Reading the interface of a minibinder for NADH-quinone oxidoreductase

The binder covers a surface of NADH-quinone oxidoreductase from a Chloroflexota bacterium that spans acidic strand residues, leucine-rich loops and a largely nonpolar helix near the C-terminus.

Target sequence: MLHPATTATLSPKEIVSRIESLAGPSYEKGRVDHGDAVVAVTPDAWPKLFEALRTDSELSFEQLIDITAVHWPLDDGREFELVWQFRSLSKNLYARVTTRLADGTGVNSATQTFASANYLEREVYDLFGIDFQGHPNLKRILLPQEYEGHPLRKEYPVEGPNFPEDAHRNDLFGELDPDDFWSAIDRAAEE

Starting binder, 86 residues: GERRIIRLELRIEEGLNVSVDAFVDDFGDFSTITIKLLIKKNGEVKREFEIFRAPKVPVEYAPQLALAIALYFFRRVRLLVERRRR

Predicted starting complex, target first:
């Protein structure tokens, strides 16, 4: 039988405050989103913040469990949103940290701090064309090497009738409103 | 046009599933990829979200691309479900 999970050692608000402290002048804003700390930082926070998140004695984010990107082509000068998801197993914590980038602007690789970043960054590069400076082998991993272009880049994202009005502001995926998703799950379960 | 469907499904609980479906519509000179997230109860679709659309993709790459993008979204959905249940 698996041992029960360790109780979280910090509240989401405390996690936001701690990351704000670590990011210093690179901090932009923080919020709690469905029980998760979410902190936006400027690109210059990286790569120093990767190391700080991993080694901080109160956070101890041992794992980078995901890197995702959203392309907002109408947000001139801030077209990409990168989202890193961190996990502390020892403290039972989660945090998302985000950075907005202009098209054609890269960001420092997390690979020197988190081995898991290797393939995650290649996936984002493959699909979005975002450069990860310092990555040891930044090449396509999902699509053929001869494929031209990056398929998840969108000049004109469709805000069609299937997307909630606030989808751009609310989730890890950028294309899906978690509130609508979970409301639909809960409704379906009640049948 | 011919349609190919790639389906990746995650069970939330008995009778309640979520899937990421990639639809590849072949129009000869190009393909359209549409990706939907579907919530199903006992096999019946209760809600769908169109989460991605690429209207003009080279036909020779469309199935590989659709699979790659579906897997990308499926991992995100799995992470969302896992974190919410904690």
């Amino acid at each position: 039988m698996l041992h029960p999970a360790t109780t979280a050692t910090l509240s989401p608000k405390e996690i936001v405050s701690r990351i704000e402290s670590l990011a210093g002048p690179s901090y932009e804003k923080g919020r709690v989103d469905h029980g998760d700390a979410v902190v936006a930082v400027t690109p210059d926070a990286w790569p120093k913040l990767f190391e700080a998140l991993r080694t901080d004695s109160e956070l101890s984010f041992e794992q980078l469990i995901d890197i995702t990107a959203v392309h907002w082509p109408l947000d001139d000068g801030r077209e990409f949103e990168l989202v890193w998801q961190f996990r502390s197993l020892s403290k039972n914590l989660y945090a998302r940290v985000t950075t907005r980038l202009a098209d054609g602007t890269g960001v420092n690789s997390a690979t020197q701090t988190f081995a898991s970043a290797n393939y995650l960054e290649r996936e984002v590069y493959d699909l979005f064309g975002i450069d990860f400076q310092g990555h040891p082998n930044l090449k396509r991993i999902l699509l053929p090497q001869e494929y031209e272009g990056h398929p998840l880049r969108k000049e004109y994202p469709v805000e069609g009738p299937n997307f909630p009005e606030d989808a751009h502001r609310n989730d890890l995926f950028g294309e899906l409103d978690p509130d609508d998703f979970w409301s639909a799950i809960d409704r379906a379960a009640e049948e | 046009g011919e349609r190919r469907i790639i389906r990746l499904e995650l069970r939330i609980e008995e009778g309640l599933n979520v899937s990421v479906d990639a639809f590849v519509d072949d129009f000869g000179d190009f393909s359209t990829i549409t990706i939907k997230l579907l919530i199903k109860k006992n096999g019946e679709v209760k809600r769908e979200f169109e989460i991605f659309r690429a209207p003009k993709v080279p036909v020779e790459y469309a199935p590989q691309l659709a699979l790659a993008i579906a897997l990308y979204f499926f991992r995100r959905v799995r992470l969302l479900v896992e974190r919410r249940r904690r």

The binder's strands lie against the target helix bearing F181 and I185, while its own helix runs from target L143 and L152 to D66 and W182. All structures and outcomes here are computed by a structural model and remain unverified by experiment. Each design alters the binder and is compared with the reference, the best design so far, initially the starting sequence.

The first design is R53Q/F73Y. R53, on strand 4, has no steady target contact, and F73, in the helix, grazes target F173. As a result of these substitutions, predicted affinity decreases. The model cannot place this binder confidently, so no contacts explain the loss.

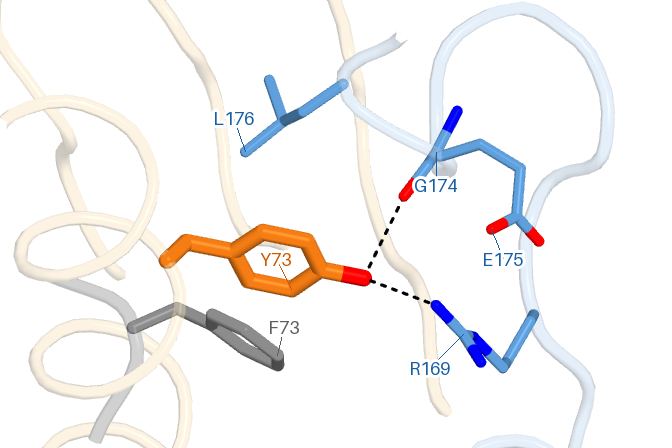
F73Y near target R169, G174, E175 and L176, with the old side chain gray, the new one orange and target residues blue. Dashes in these pictures mark polar contacts in a single prediction; the text counts only contacts that most of the models share.

In L16M/L79I, L16 on strand 2 starts against target A188 and A189, and helical L79 against target D66. Variant and reference are predicted to bind about the same. Both new residues keep those partners, suggesting some freedom in nonpolar shape, although binder K46 loses its salt bridge to target E191.

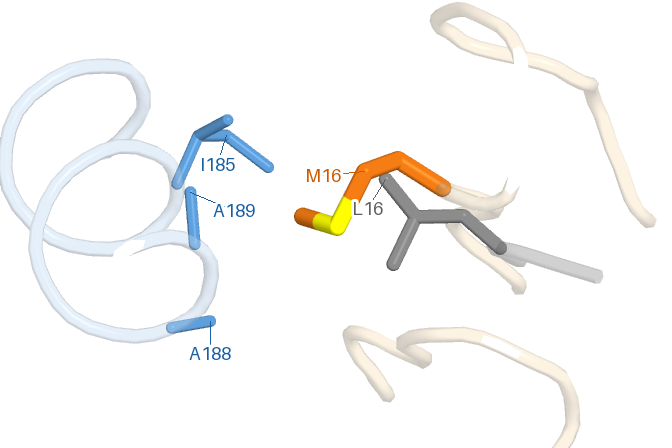
L16M beside target I185, A188 and A189.

R47K/I51V alters strand 4, where R47 brushes target A184 and I51 brushes L176. Once these substitutions are introduced, the modelled interaction persists essentially unaltered. K47 rests on target A184, and V51 only skims R169 and N170. Such conservative changes at the margin probably matter little.

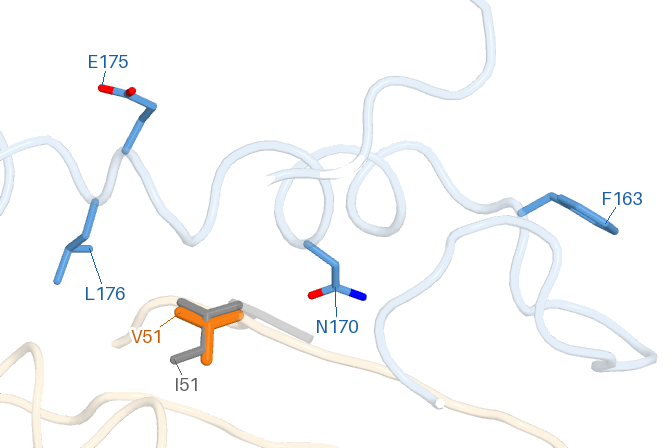
I51V near target F163, N170, E175 and L176.

L16R/R75Y replaces the leucine on target A188 and A189 and a helix arginine that forms salt bridges with target D66 and E123. By the model's reckoning, this variant is a far weaker binder than the reference. No reliable pose emerges. Putting charge against alanines or removing it beside carboxylates could each be costly.

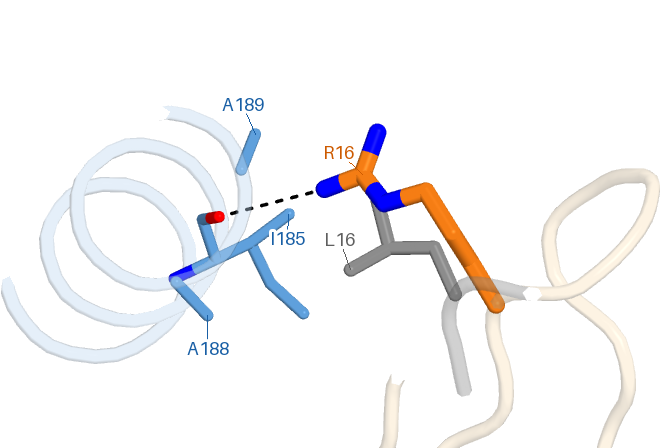
L16R beside target I185, A188 and A189.

R47E/E50Q changes two charges on strand 4. R47 brushes target A184, and E50 has no lasting contact. If this pair is engineered into the binder, the target is expected to find it a tighter partner. E47 lies on target A184 and forms a salt bridge with R187, while Q50 stays clear. The charge pairing may help, but its effect cannot be separated from that of Q50. This design becomes the reference.

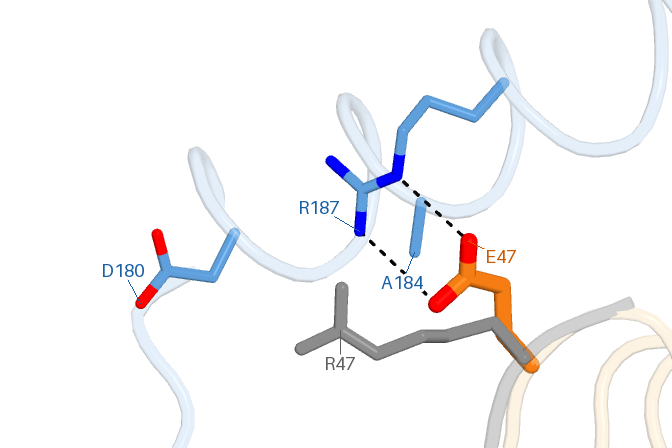
R47E with target D180, A184 and R187.

The next change is I39M/I51L. I39, on strand 3, sits on target A184 and I185, and I51 now skims R169 and N170. The predicted outcome for binding is no real change. M39 also reaches target F181, and L51 meets F173, so extra contacts need not bring a gain.

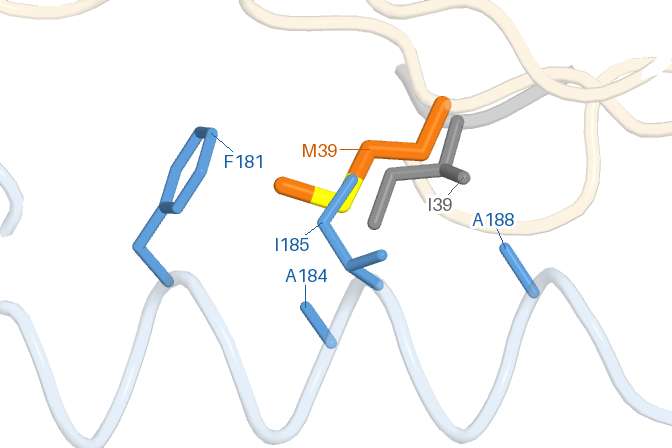
I39M among target F181, A184, I185 and A188.

L80V/R86H shortens a helix leucine lying on target P178 and F181 and replaces the terminal arginine, which is near the like-charged target R87. With these substitutions, computed affinity decreases. V80 keeps both partners and adds target L176 and W182, while H86 has no steady contact. The contacts do not explain the decline, though valine's low helix propensity might contribute.

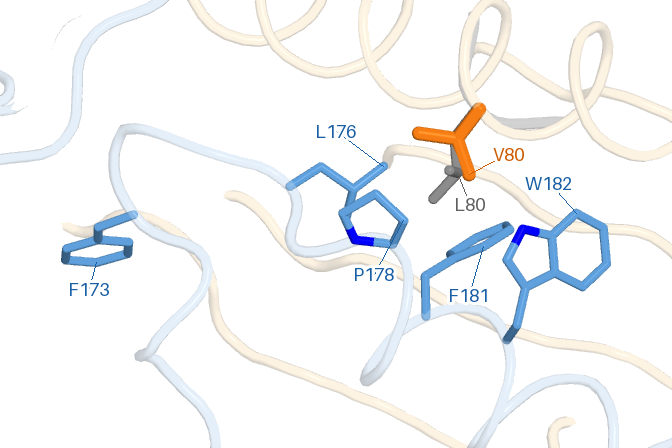
L80V among target F173, L176, P178, F181 and W182.

E47L/R75A removes the side chains that pair with target R187 and with target D66 and E123, respectively. Set against the reference, the variant is predicted to bind more weakly. L47 still touches target A184 and R187 but cannot form a salt bridge, and A75 loses contact. Both designs lacking R75 fare poorly, suggesting that its charge matters, though neither changes it alone.

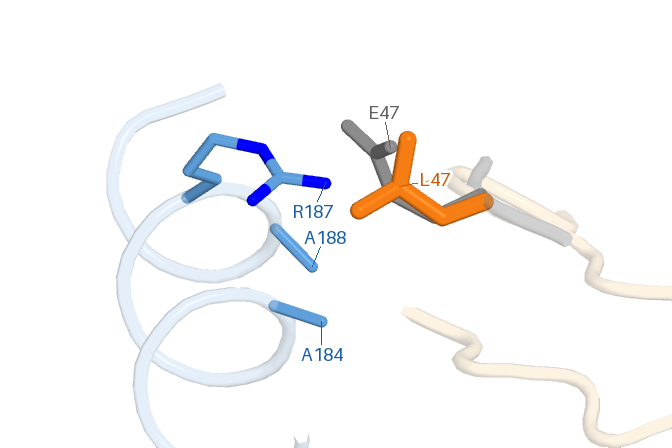
E47L beside target A184, R187 and A188.

F73Y/R78P alters two helix positions: F73 here grazes target L152, and R78 has no steady contact. Once the pair is introduced, the modelled interaction strengthens greatly, and this becomes the reference. Y73 lightly touches target L152, D171 and F173, and P78 makes no lasting contact. Elsewhere, binder I39 and F49 gain target F181, while Y72 loses a hydrogen bond to the target A69 backbone. Proline often bends a helix and may reseat this one, but neither substitution is isolated, and F73Y also appeared in the weaker first design.

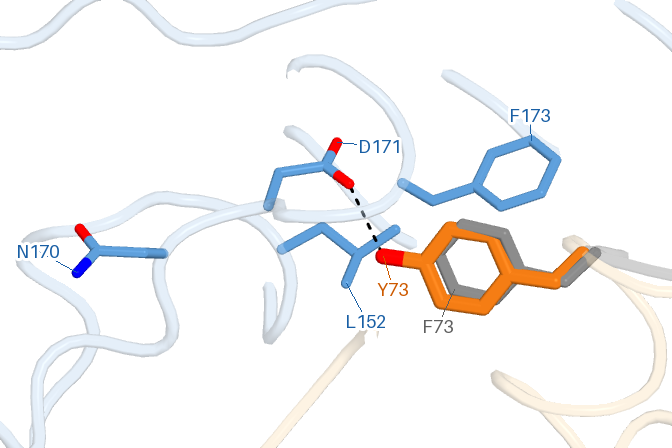
F73Y near target L152, N170, D171 and F173.

R76H/R84H replaces two helix arginines. R76 forms salt bridges with target D66 and E123 and hydrogen-bonds to the I67 backbone; R84 lies on target W182 and I185 and pairs with D186. The model rates this variant a much weaker binder than the reference. H76 touches target T68, L172 and F173, and H84 hydrogen-bonds to D186, but the salt bridges vanish. Histidine is probably too short and too seldom charged to stand in.

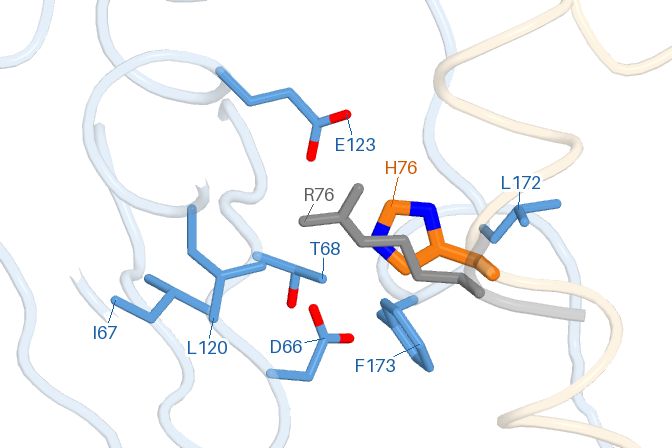
R76H among target D66, I67, T68, E123 and F173.

In E47K/E82S, E47 begins paired with target R187, and helical E82 hydrogen-bonded to target Y94. With these substitutions, the target is expected to find the binder about as tight a partner. K47 keeps only target A184, and S82 loses contact. Neither polar link seems essential, which tempers the charge-pairing explanation for R47E/E50Q.

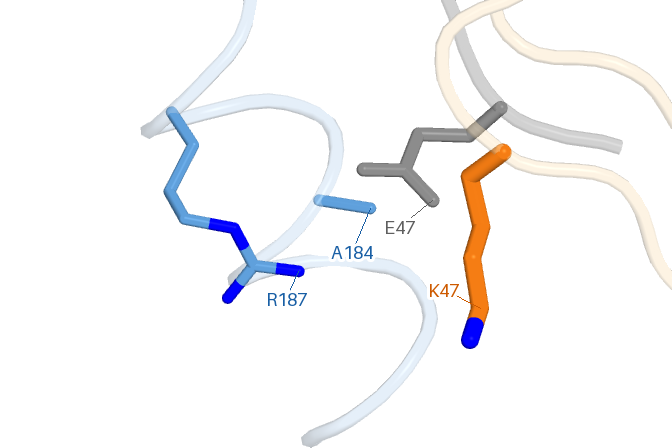
E47K beside target A184 and R187.

E47V/F49L again replaces the partner of target R187, along with a strand 4 ring spread over target L176, D180, F181 and A184. The computed outcome for binding is a steep decline. V47 retains target A184, but L49 has no steady contact, and binder I39 loses target F181. Since position 47 tolerated lysine, the missing ring is the likelier cause, though valine may contribute.

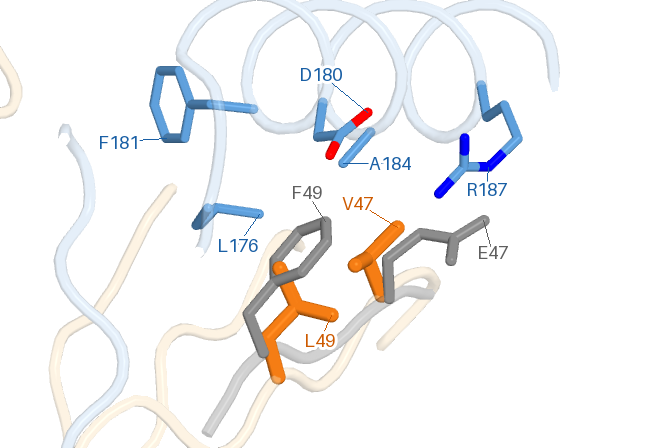
F49L and E47V with target L176, D180, F181, A184 and R187.

R53Q/A54E changes strand 4 neighbors that brush target A167 and V158, respectively. As a result, predicted affinity roughly holds. Neither new residue makes a steady contact, consistent with positions outside the core interface.

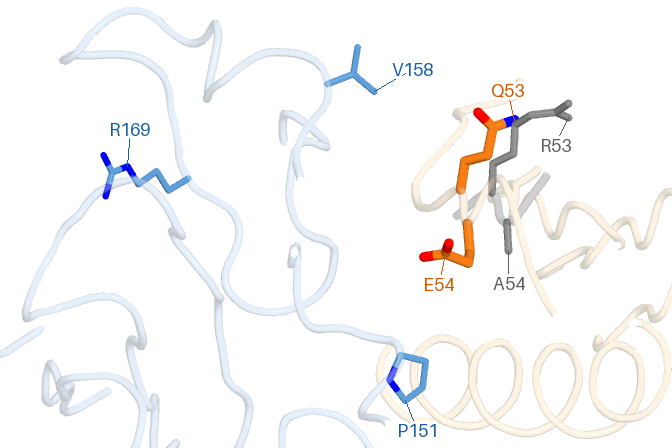
R53Q and A54E near target P151, V158 and R169.

I33V/R53Q combines the same trimming of R53, which brushes target A167, with a change at I33, a strand 3 residue without lasting target contact. The variant is predicted to bind more tightly and becomes the reference. Neither new residue holds a contact, but binder F52 gains target P151, Y61 gains E146 and I69 gains L127. The effect is probably indirect, and R53Q's mixed history argues against crediting it alone.

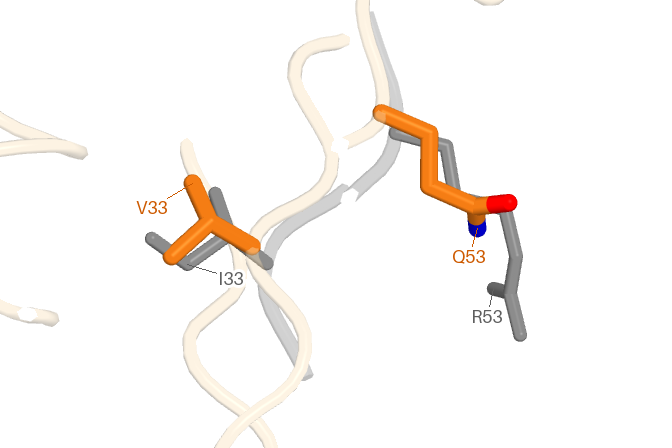
R53Q and I33V, with no target residue close enough to be drawn.

E60K/Y61H alters the start of the helix, where E60 has no steady contact and Y61 lies on target P144, E146 and Y147. Once these are introduced, the modelled interaction stays about the same. K60 remains free, H61 keeps only target Y147, and binder Q64 gains a hydrogen bond to the target L142 backbone. This edge appears to accept a smaller ring.

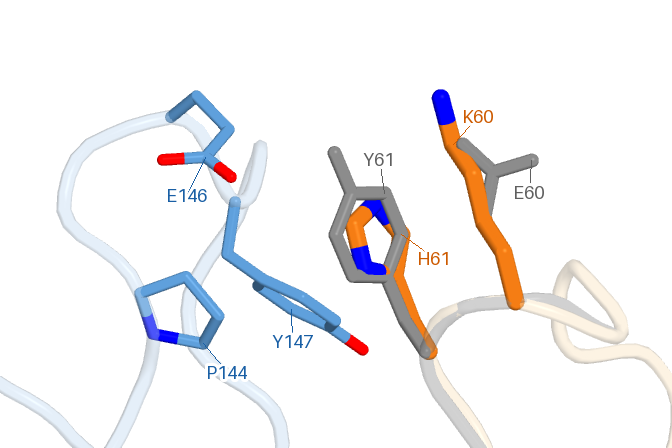
Y61H and E60K with target P144, E146 and Y147.

The best design overall carries I33V/R47E/E50Q/R53Q/F73Y/R78P. It has a confidently modelled interface and is predicted to bind far better than the start.

Final sequence: GERRIIRLELRIEEGLNVSVDAFVDDFGDFSTVTIKLLIKKNGEVKEEFQIFQAPKVPVEYAPQLALAIALYYFRRVPLLVERRRR

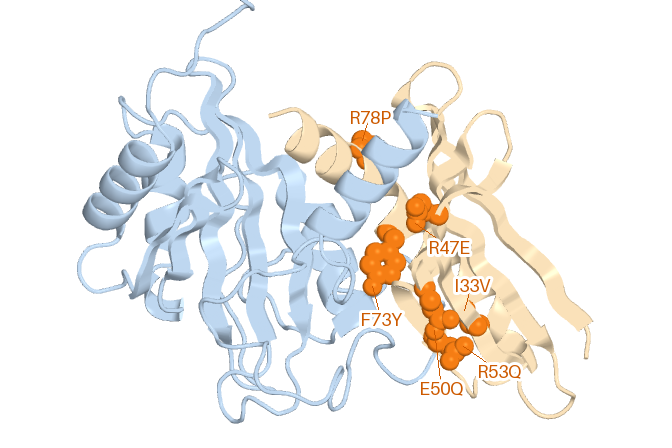
The whole final complex, target pale blue and binder pale orange, with side chains that differ from the start as orange spheres.

The predictions favor a binder that covers the target's F181 helix with nonpolar side chains: leucine or methionine at binder position 16, isoleucine or methionine at 39, phenylalanine at 49 and leucine at 80. They favor arginines at 75 and 76 facing the acidic patch of target D66 and E123, and at 84 beside target D186. Binder L65, A68, I69 and Y72 cover target L127, L142, L143 and L152, though none was varied. Tyrosine at 73 with proline at 78 is favored as a pair, while 47, 51, 61 and 82 allow some latitude. Because substitutions came in pairs, the cautions are inferences: avoid shrinking F49 or L80, putting charge at 16, or removing the arginines that meet the target's carboxylates.